Interviewer: The target is a secreted protein or lipoprotein from Micromonosporaceae, possibly just one domain of it: MRPPDRPPAPAPADRATDERAAEKAALDAYSGYLDASRTAGGRGDPHAPELSRFLADPLLTRVRMAILQAKEHGAMRTGTLKSDPSVTAVSLDSVPATVDIQDCLDATGYRLVYVKDRRVVPGSGGKRYLATATATRYADGRWRISTGAAHQDQPC

The starting design is a 94-residue minibinder: SKEKKKEVKKELEFMKELFFQQGNKNFTKFLKEFEKLARKKKKASAKEMKKELKKIYEKIKKEVDEEDEENLEEIFEYLAENVEEAKEVVLESQ

Backbone model:
Amino acid sequence: MRPPDRPPAPAPADRATDERAAEKAALDAYSGYLDASRTAGGRGDPHAPELSRFLADPLLTRVRMAILQAKEHGAMRTGTLKSDPSVTAVSLDSVPATVDIQDCLDATGYRLVYVKDRRVVPGSGGKRYLATATATRYADGRWRISTGAAHQDQPC
Amino acid sequence: SKEKKKEVKKELEFMKELFFQQGNKNFTKFLKEFEKLARKKKKASAKEMKKELKKIYEKIKKEVDEEDEENLEEIFEYLAENVEEAKEVVLESQ
Repeated sequence: MRPPDRPPAPAPADRATDERAAEKAALDAYSGYLDASRTAGGRGDPHAPELSRFLADPLLTRVRMAILQAKEHGAMRTGTLKSDPSVTAVSLDSVPATVDIQDCLDATGYRLVYVKDRRVVPGSGGKRYLATATATRYADGRWRISTGAAHQDQPC
Repeated sequence: SKEKKKEVKKELEFMKELFFQQGNKNFTKFLKEFEKLARKKKKASAKEMKKELKKIYEKIKKEVDEEDEENLEEIFEYLAENVEEAKEVVLESQ
């Protein structure tokens, strides 16, 4: 006889505490994702271990491919991202649990350069735009960013 | 030179992929309009090509967001500086 696999709903104060913890973990994962992407991209290293620490598929594969494509063309990312994220949804009852994130991401100083001479790839400058992401909690208890999108038609 | 043409070919290919991946329809359109120009004006001098390229640039500039104007100008300047090599790359890539 299998026991029920659904625990009782937590008390209201416990839920608020759980949601606050999830929001913090999700935002920490988001920060780690941006930093891991920047540093791995700046090294031309699509398999940097910090990527899989903060990212999950499908986003992880997409980011690895972008780094590889730039590396194959002799280019890499340089500069910084300025992030101002906020949580837009918390879904602890879903399987898996998720937190949705919105960010007015300032990528205006984030561009591609050729490795040989540090010349800027023409037209590679970033913009300030709306970015969205989903953090997902995995079986190991870690939150990772599993999806993300740049909405370059939505300046902020 | 052959080395410069190879460099220009790599740059054009990378820009096309980059702008496609970003979903930047206006930059993609600019590159396509340059390709059309190169095929229509195979014997044009560098001076004539630059003149026509500037007309395309000014048209696309009206369609881009203010935040993209500087990036578009960089693309235009690259193409203008390398216009003979870029034309040859387009004509060879049929």

Where does it sit?

Designer: Its first and fourth helices meet a target surface comprising helical Ala70 and His73, strand residues Leu112 and Tyr114, and a loop running through Val121, Pro122 and Gly123 to Lys127. All structures and binding outcomes here are computed estimates, not measurements.

Interviewer: What does I75F do?

Designer: Ile75, in the binder's fourth helix, rests on target Gly123. The mutant is about as likely to bind, by the model, and is not kept. Phenylalanine only grazes target Pro122 and Gly123, so its extra bulk seems to go unused.

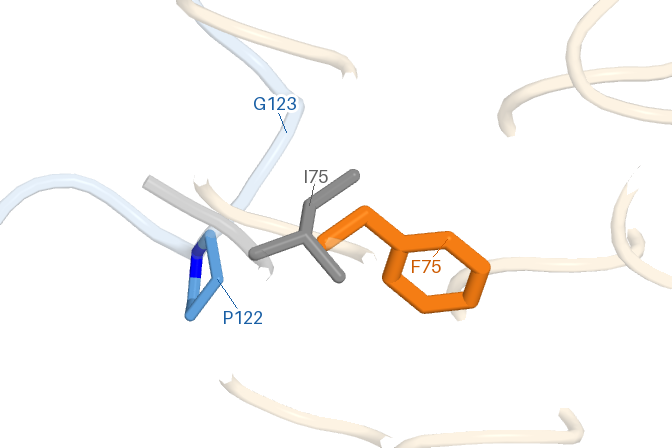
I75F beside target Pro122 and Gly123, with the old side chain gray, the new one orange and target residues blue. Only one of the repeated predictions is pictured each time, with dashes for its possible hydrogen bonds; the discussion ignores those that don't recur across predictions.

Interviewer: And L18Y?

Designer: Leu18, in the binder's first helix, lies against target Leu112 and Ser124. The model finds this mutant more likely to bind, and it becomes the working design. Tyrosine keeps both contacts and hydrogen-bonds to target Arg77. The ring or its hydroxyl might help, though nearby contacts shift too.

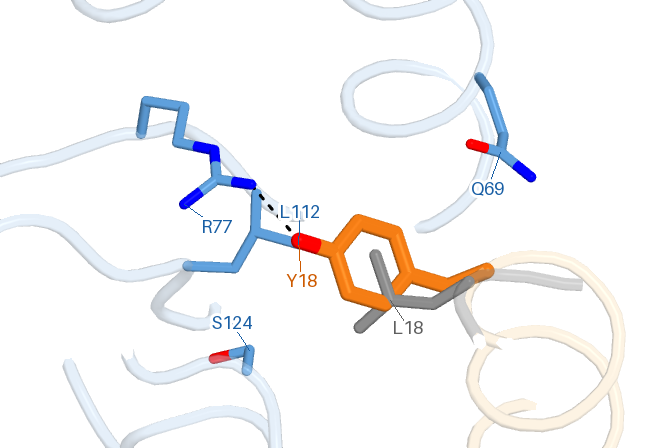
L18Y with target Gln69, Arg77, Leu112 and Ser124.

Interviewer: What about F19A/Y78F?

Designer: Binder Phe19 touches target Gly123, and Tyr78, in the fourth helix, touches target Pro122. The predicted chance of binding holds steady, so the working design stays. Alanine loses contact, while phenylalanine still meets the proline. Neither the ring at 19 nor the hydroxyl at 78 appears essential.

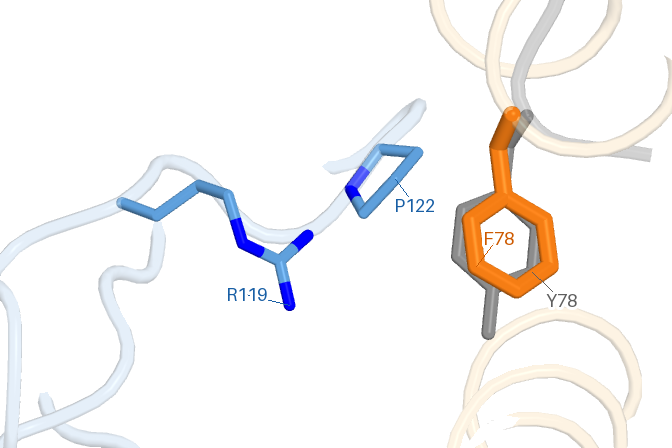
Y78F with target Arg119 and Pro122.

Interviewer: How does F14I/M15F fare?

Designer: In the binder's first helix, Phe14 nestles among target Gln69, Ala70, His73, Ala75, Leu112, Tyr114 and Val121, while Met15 touches target Pro122. The pair is far less likely to bind, by the model, and is dropped. Ile14 reaches only His73 and Tyr114, while Phe15 meets Val121 and Pro122. An underfilled pocket is a plausible cause, but the substitutions are not separated.

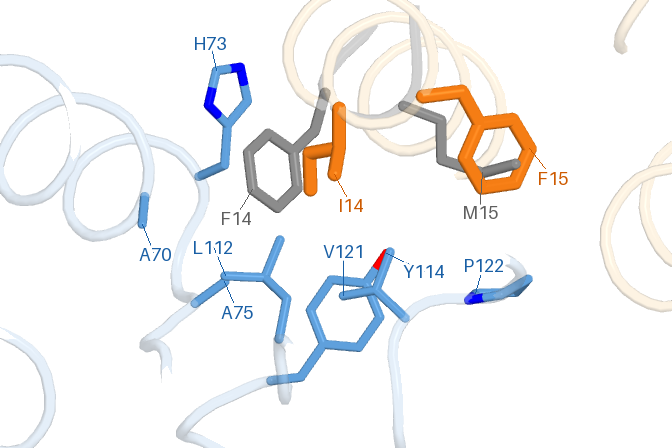
F14I/M15F amid target Ala70, His73, Leu112, Tyr114, Val121 and Pro122.

Interviewer: What happens with E13N/Y18F?

Designer: Binder Glu13 has no stable target contact, and Tyr18 has its hydrogen bond to target Arg77. The model sees little difference, and neither substitution is kept. Asn13 also stays clear of the target. Phe18 retains target Leu112 and Ser124 without the hydrogen bond, suggesting that the hydroxyl is dispensable.

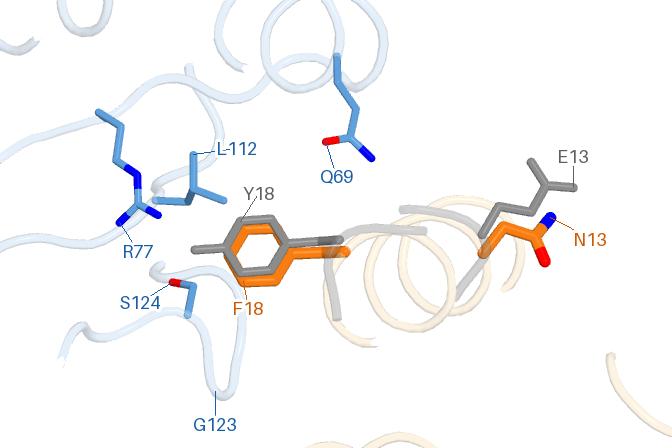
E13N/Y18F with target Arg77, Leu112 and Ser124.

Interviewer: And N71T?

Designer: Asn71, in the binder's fourth helix, lies against target Gly123 and Gly125 and hydrogen-bonds to the latter's backbone. Binding becomes much less likely in the model, so asparagine stays. The mutant has no reliably predicted placement on the target. Glycines leave their backbone accessible, and the shorter, branched threonine probably cannot engage it as an amide does.

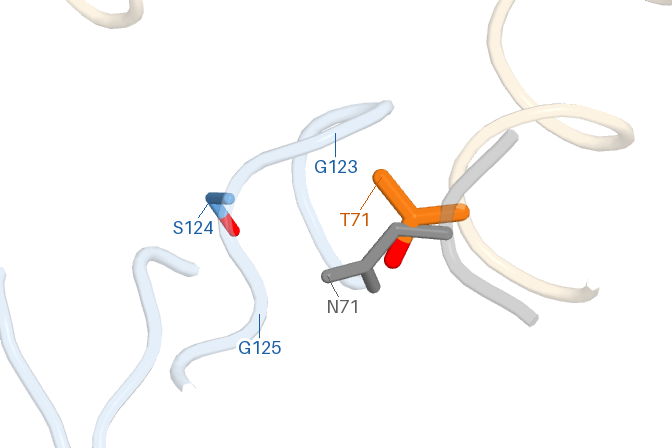
N71T with target Gly123, Ser124 and Gly125.

Interviewer: What comes of K10R/F27I?

Designer: Binder Lys10 brushes target His73, and Phe27, in the second helix, brushes target Gly123. This mutant is less likely to bind, by the model, and is set aside. Arg10 still just reaches the histidine, while Ile27 has no lasting contact. Such small contact changes do not explain the decline.

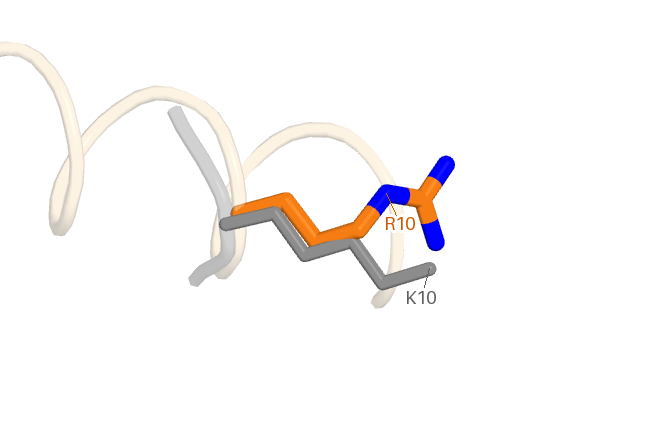
K10R, with no target residue close enough to be drawn.

Interviewer: What about F14Q?

Designer: This replaces the binder ring lodged between the target's helix, strands and Val121. The predicted likelihood of binding falls sharply, and Phe14 stays. Glutamine touches only target His73. This substitution stands alone, so the position clearly matters in the model, probably because a flexible polar chain cannot replace a ring in a largely hydrophobic pocket.

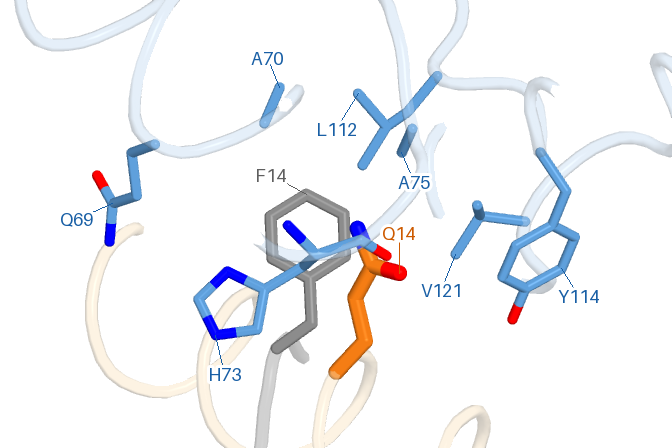
F14Q amid target Ala70, His73, Ala75, Leu112, Tyr114 and Val121.

Interviewer: And M15A/Y18L?

Designer: Binder Met15 touches target Pro122, while Tyr18 meets target Arg77, Leu112 and Ser124. By the model, binding is about equally likely, so the working design stands. Ala15 loses contact, and Leu18 keeps Leu112 and Ser124. Restoring leucine might be expected to undo the earlier gain. The contacts do not explain why this pair holds level, so tyrosine's advantage may depend on its neighbors.

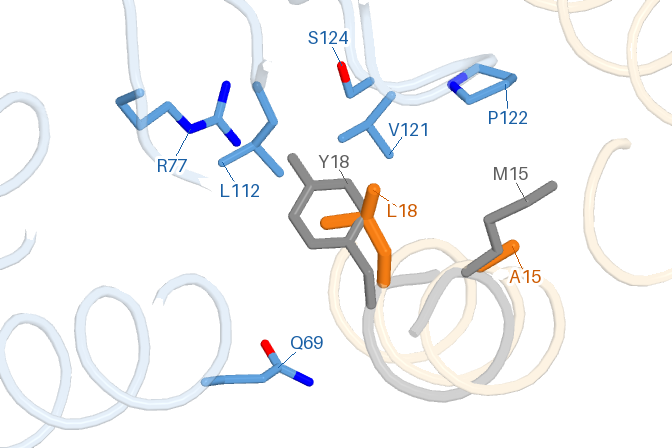
M15A/Y18L with target Arg77, Leu112, Pro122 and Ser124.

Interviewer: What does F19K do?

Designer: Phe19, in the binder's first helix, leans on target Gly123. The model's outlook is essentially unchanged, and lysine is not adopted. Like alanine, it makes no steady target contact, which suggests a tolerant position at the edge of the interface.

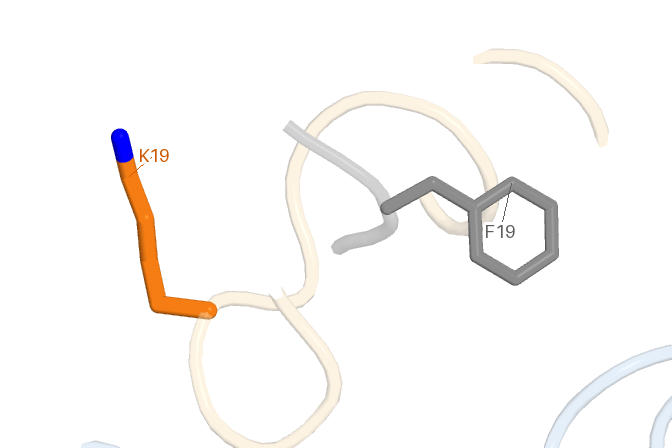
F19K, with the old binder laid onto the new pose and no target residue close enough to be drawn.

Interviewer: How about F27A/I75Y?

Designer: Both old binder residues meet target Gly123, Phe27 only faintly. The model rates the mutant less likely to bind, so it is dropped. Ala27 makes no stable contact, and Tyr75 skims target Pro122 and Gly123. Binder Glu11 also trades its salt bridge with target Arg119 for hydrogen bonds to target His73 and Tyr114. Either substitution could be responsible.

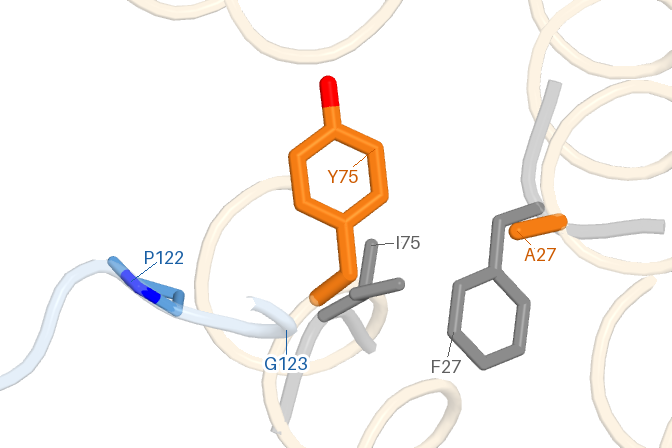
F27A/I75Y with target Pro122 and Gly123.

Interviewer: And E7R/D65M?

Designer: Glu7, in the binder's first helix, forms salt bridges with target Lys116 and Arg119. Asp65, in a binder loop, barely reaches target Asp153. Together the substitutions make binding more likely, by the model, and this becomes the working design. Met65 settles against target Asp153 and Pro155, while Arg7 puts a positive charge near Arg119. Swapping an acid near another acid for a hydrophobic chain may outweigh that repulsion, but neither substitution is tested alone.

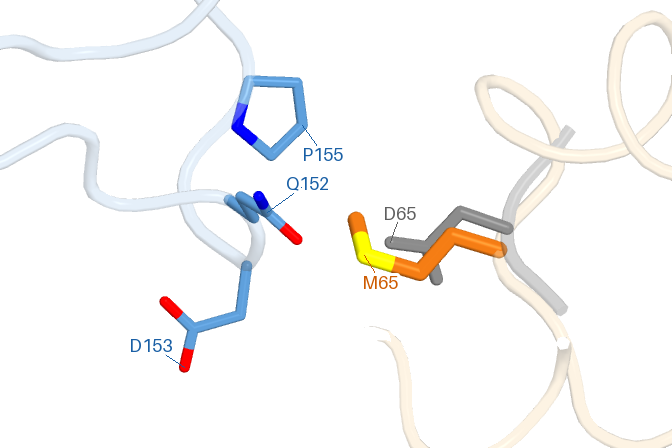
D65M with target Gln152, Asp153 and Pro155.

Interviewer: What happens with F14L/E67D?

Designer: Binder Phe14 fills its pocket, and Glu67, in the fourth helix, touches target Pro155. The mutant is much less likely to bind in the model and is discarded. Asp67 forms a salt bridge with target Lys127, but Leu14 keeps only target His73, Tyr114 and Val121. The thinner packing is the likelier cause.

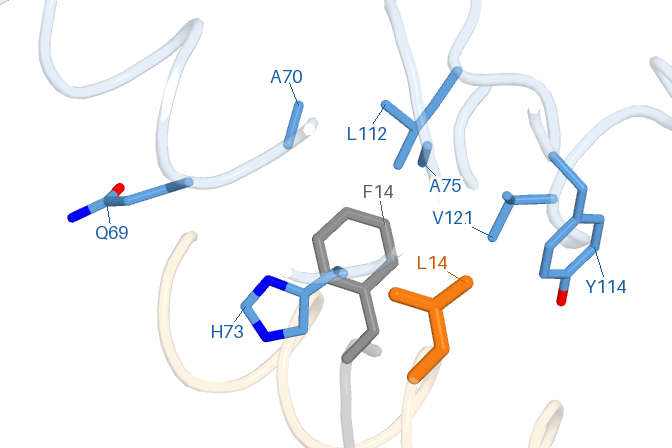
F14L amid target Ala70, His73, Ala75, Leu112, Tyr114 and Val121.

Interviewer: And K10L/F14L?

Designer: Binder Lys10 grazes target His73, beside the pocket holding Phe14. Again the model makes binding far less likely, and the working design stays. Leu10 has no steady contact. Leu14 reaches target His73, Leu112, Tyr114 and Val121 but misses Gln69, Ala70 and Ala75. With both leucine pairs faring poorly, hydrophobicity alone seems insufficient at 14.

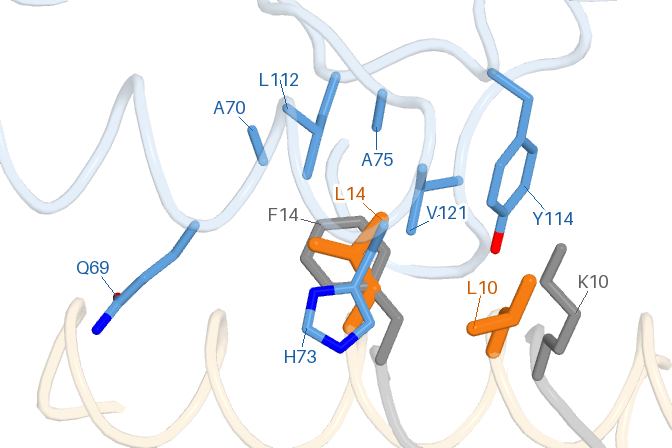
K10L/F14L with target Gln69, Ala70, His73, Leu112, Tyr114 and Val121.

Interviewer: What about Y18W/F27Q?

Designer: Binder Tyr18 contacts target Arg77, Leu112 and Ser124, and Phe27 just reaches target Gly123. This mutant is more likely to bind, by the model, and takes over as the working design. Trp18 keeps Leu112 and spreads onto the target helix at Ala66, Gln69 and Ala70. Gln27 hydrogen-bonds to Gly123's backbone. Binder Gln22 now bonds to Arg77, and the backbone of binder Gln22 and Gly23 bonds to target Gln152. Broader packing and new polar contacts may both contribute.

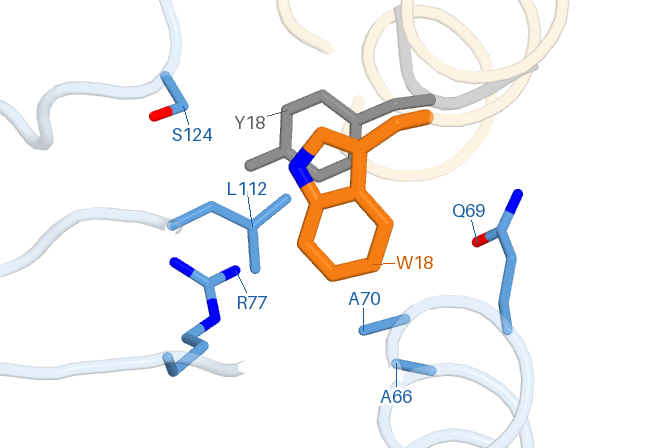
Y18W with target Ala66, Gln69, Ala70, Arg77, Leu112 and Ser124.

Interviewer: And E17D/N24Q?

Designer: Glu17, in the binder's first helix, skims target Gln69 and His73, while Asn24, in a binder loop, hydrogen-bonds to target Gln152. The predicted chance of binding drops, so neither substitution is kept. Asp17 grazes only Gln69, and Gln24 preserves the hydrogen bond. The contacts offer no clear explanation.

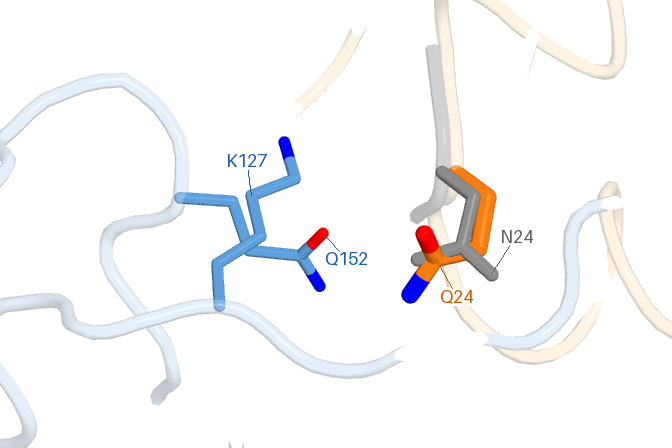
N24Q with target Lys127 and Gln152.

Interviewer: Which design comes out best overall?

Designer: The one carrying E7R/L18W/F27Q/D65M relative to the start: SKEKKKRVKKELEFMKEWFFQQGNKNQTKFLKEFEKLARKKKKASAKEMKKELKKIYEKIKKEVMEEDEENLEEIFEYLAENVEEAKEVVLESQ

By the model, it is far more likely to bind than the starting design, and its interface is confidently predicted.

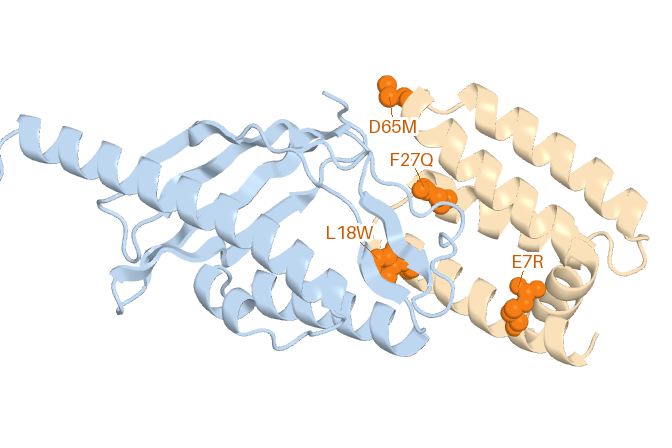
The whole final complex, with the target pale blue, the binder pale orange and side chains that differ from the start as orange spheres.

Interviewer: So what does this target want from a binder?

Designer: The predictions favor two anchors: phenylalanine at binder position 14, in the pocket around target Ala70, His73, Leu112 and Tyr114, and asparagine at 71, bonding to the backbone of target Gly125.

Around them, they favor tryptophan at 18 against the target helix together with glutamine at 27 against the target loop's backbone. They also favor methionine at 65 near target Pro155, though only as tested with Arg7, whose own value is unknown. Binder positions 15 and 19 look tolerant, and the ring at 78 seems not to need its hydroxyl.

The predictions argue against aliphatic or polar replacements for the ring at 14 and against threonine at 71. They show no benefit from aromatic bulk at 75, and favor leaving binder Glu17 and Asn24 as they are.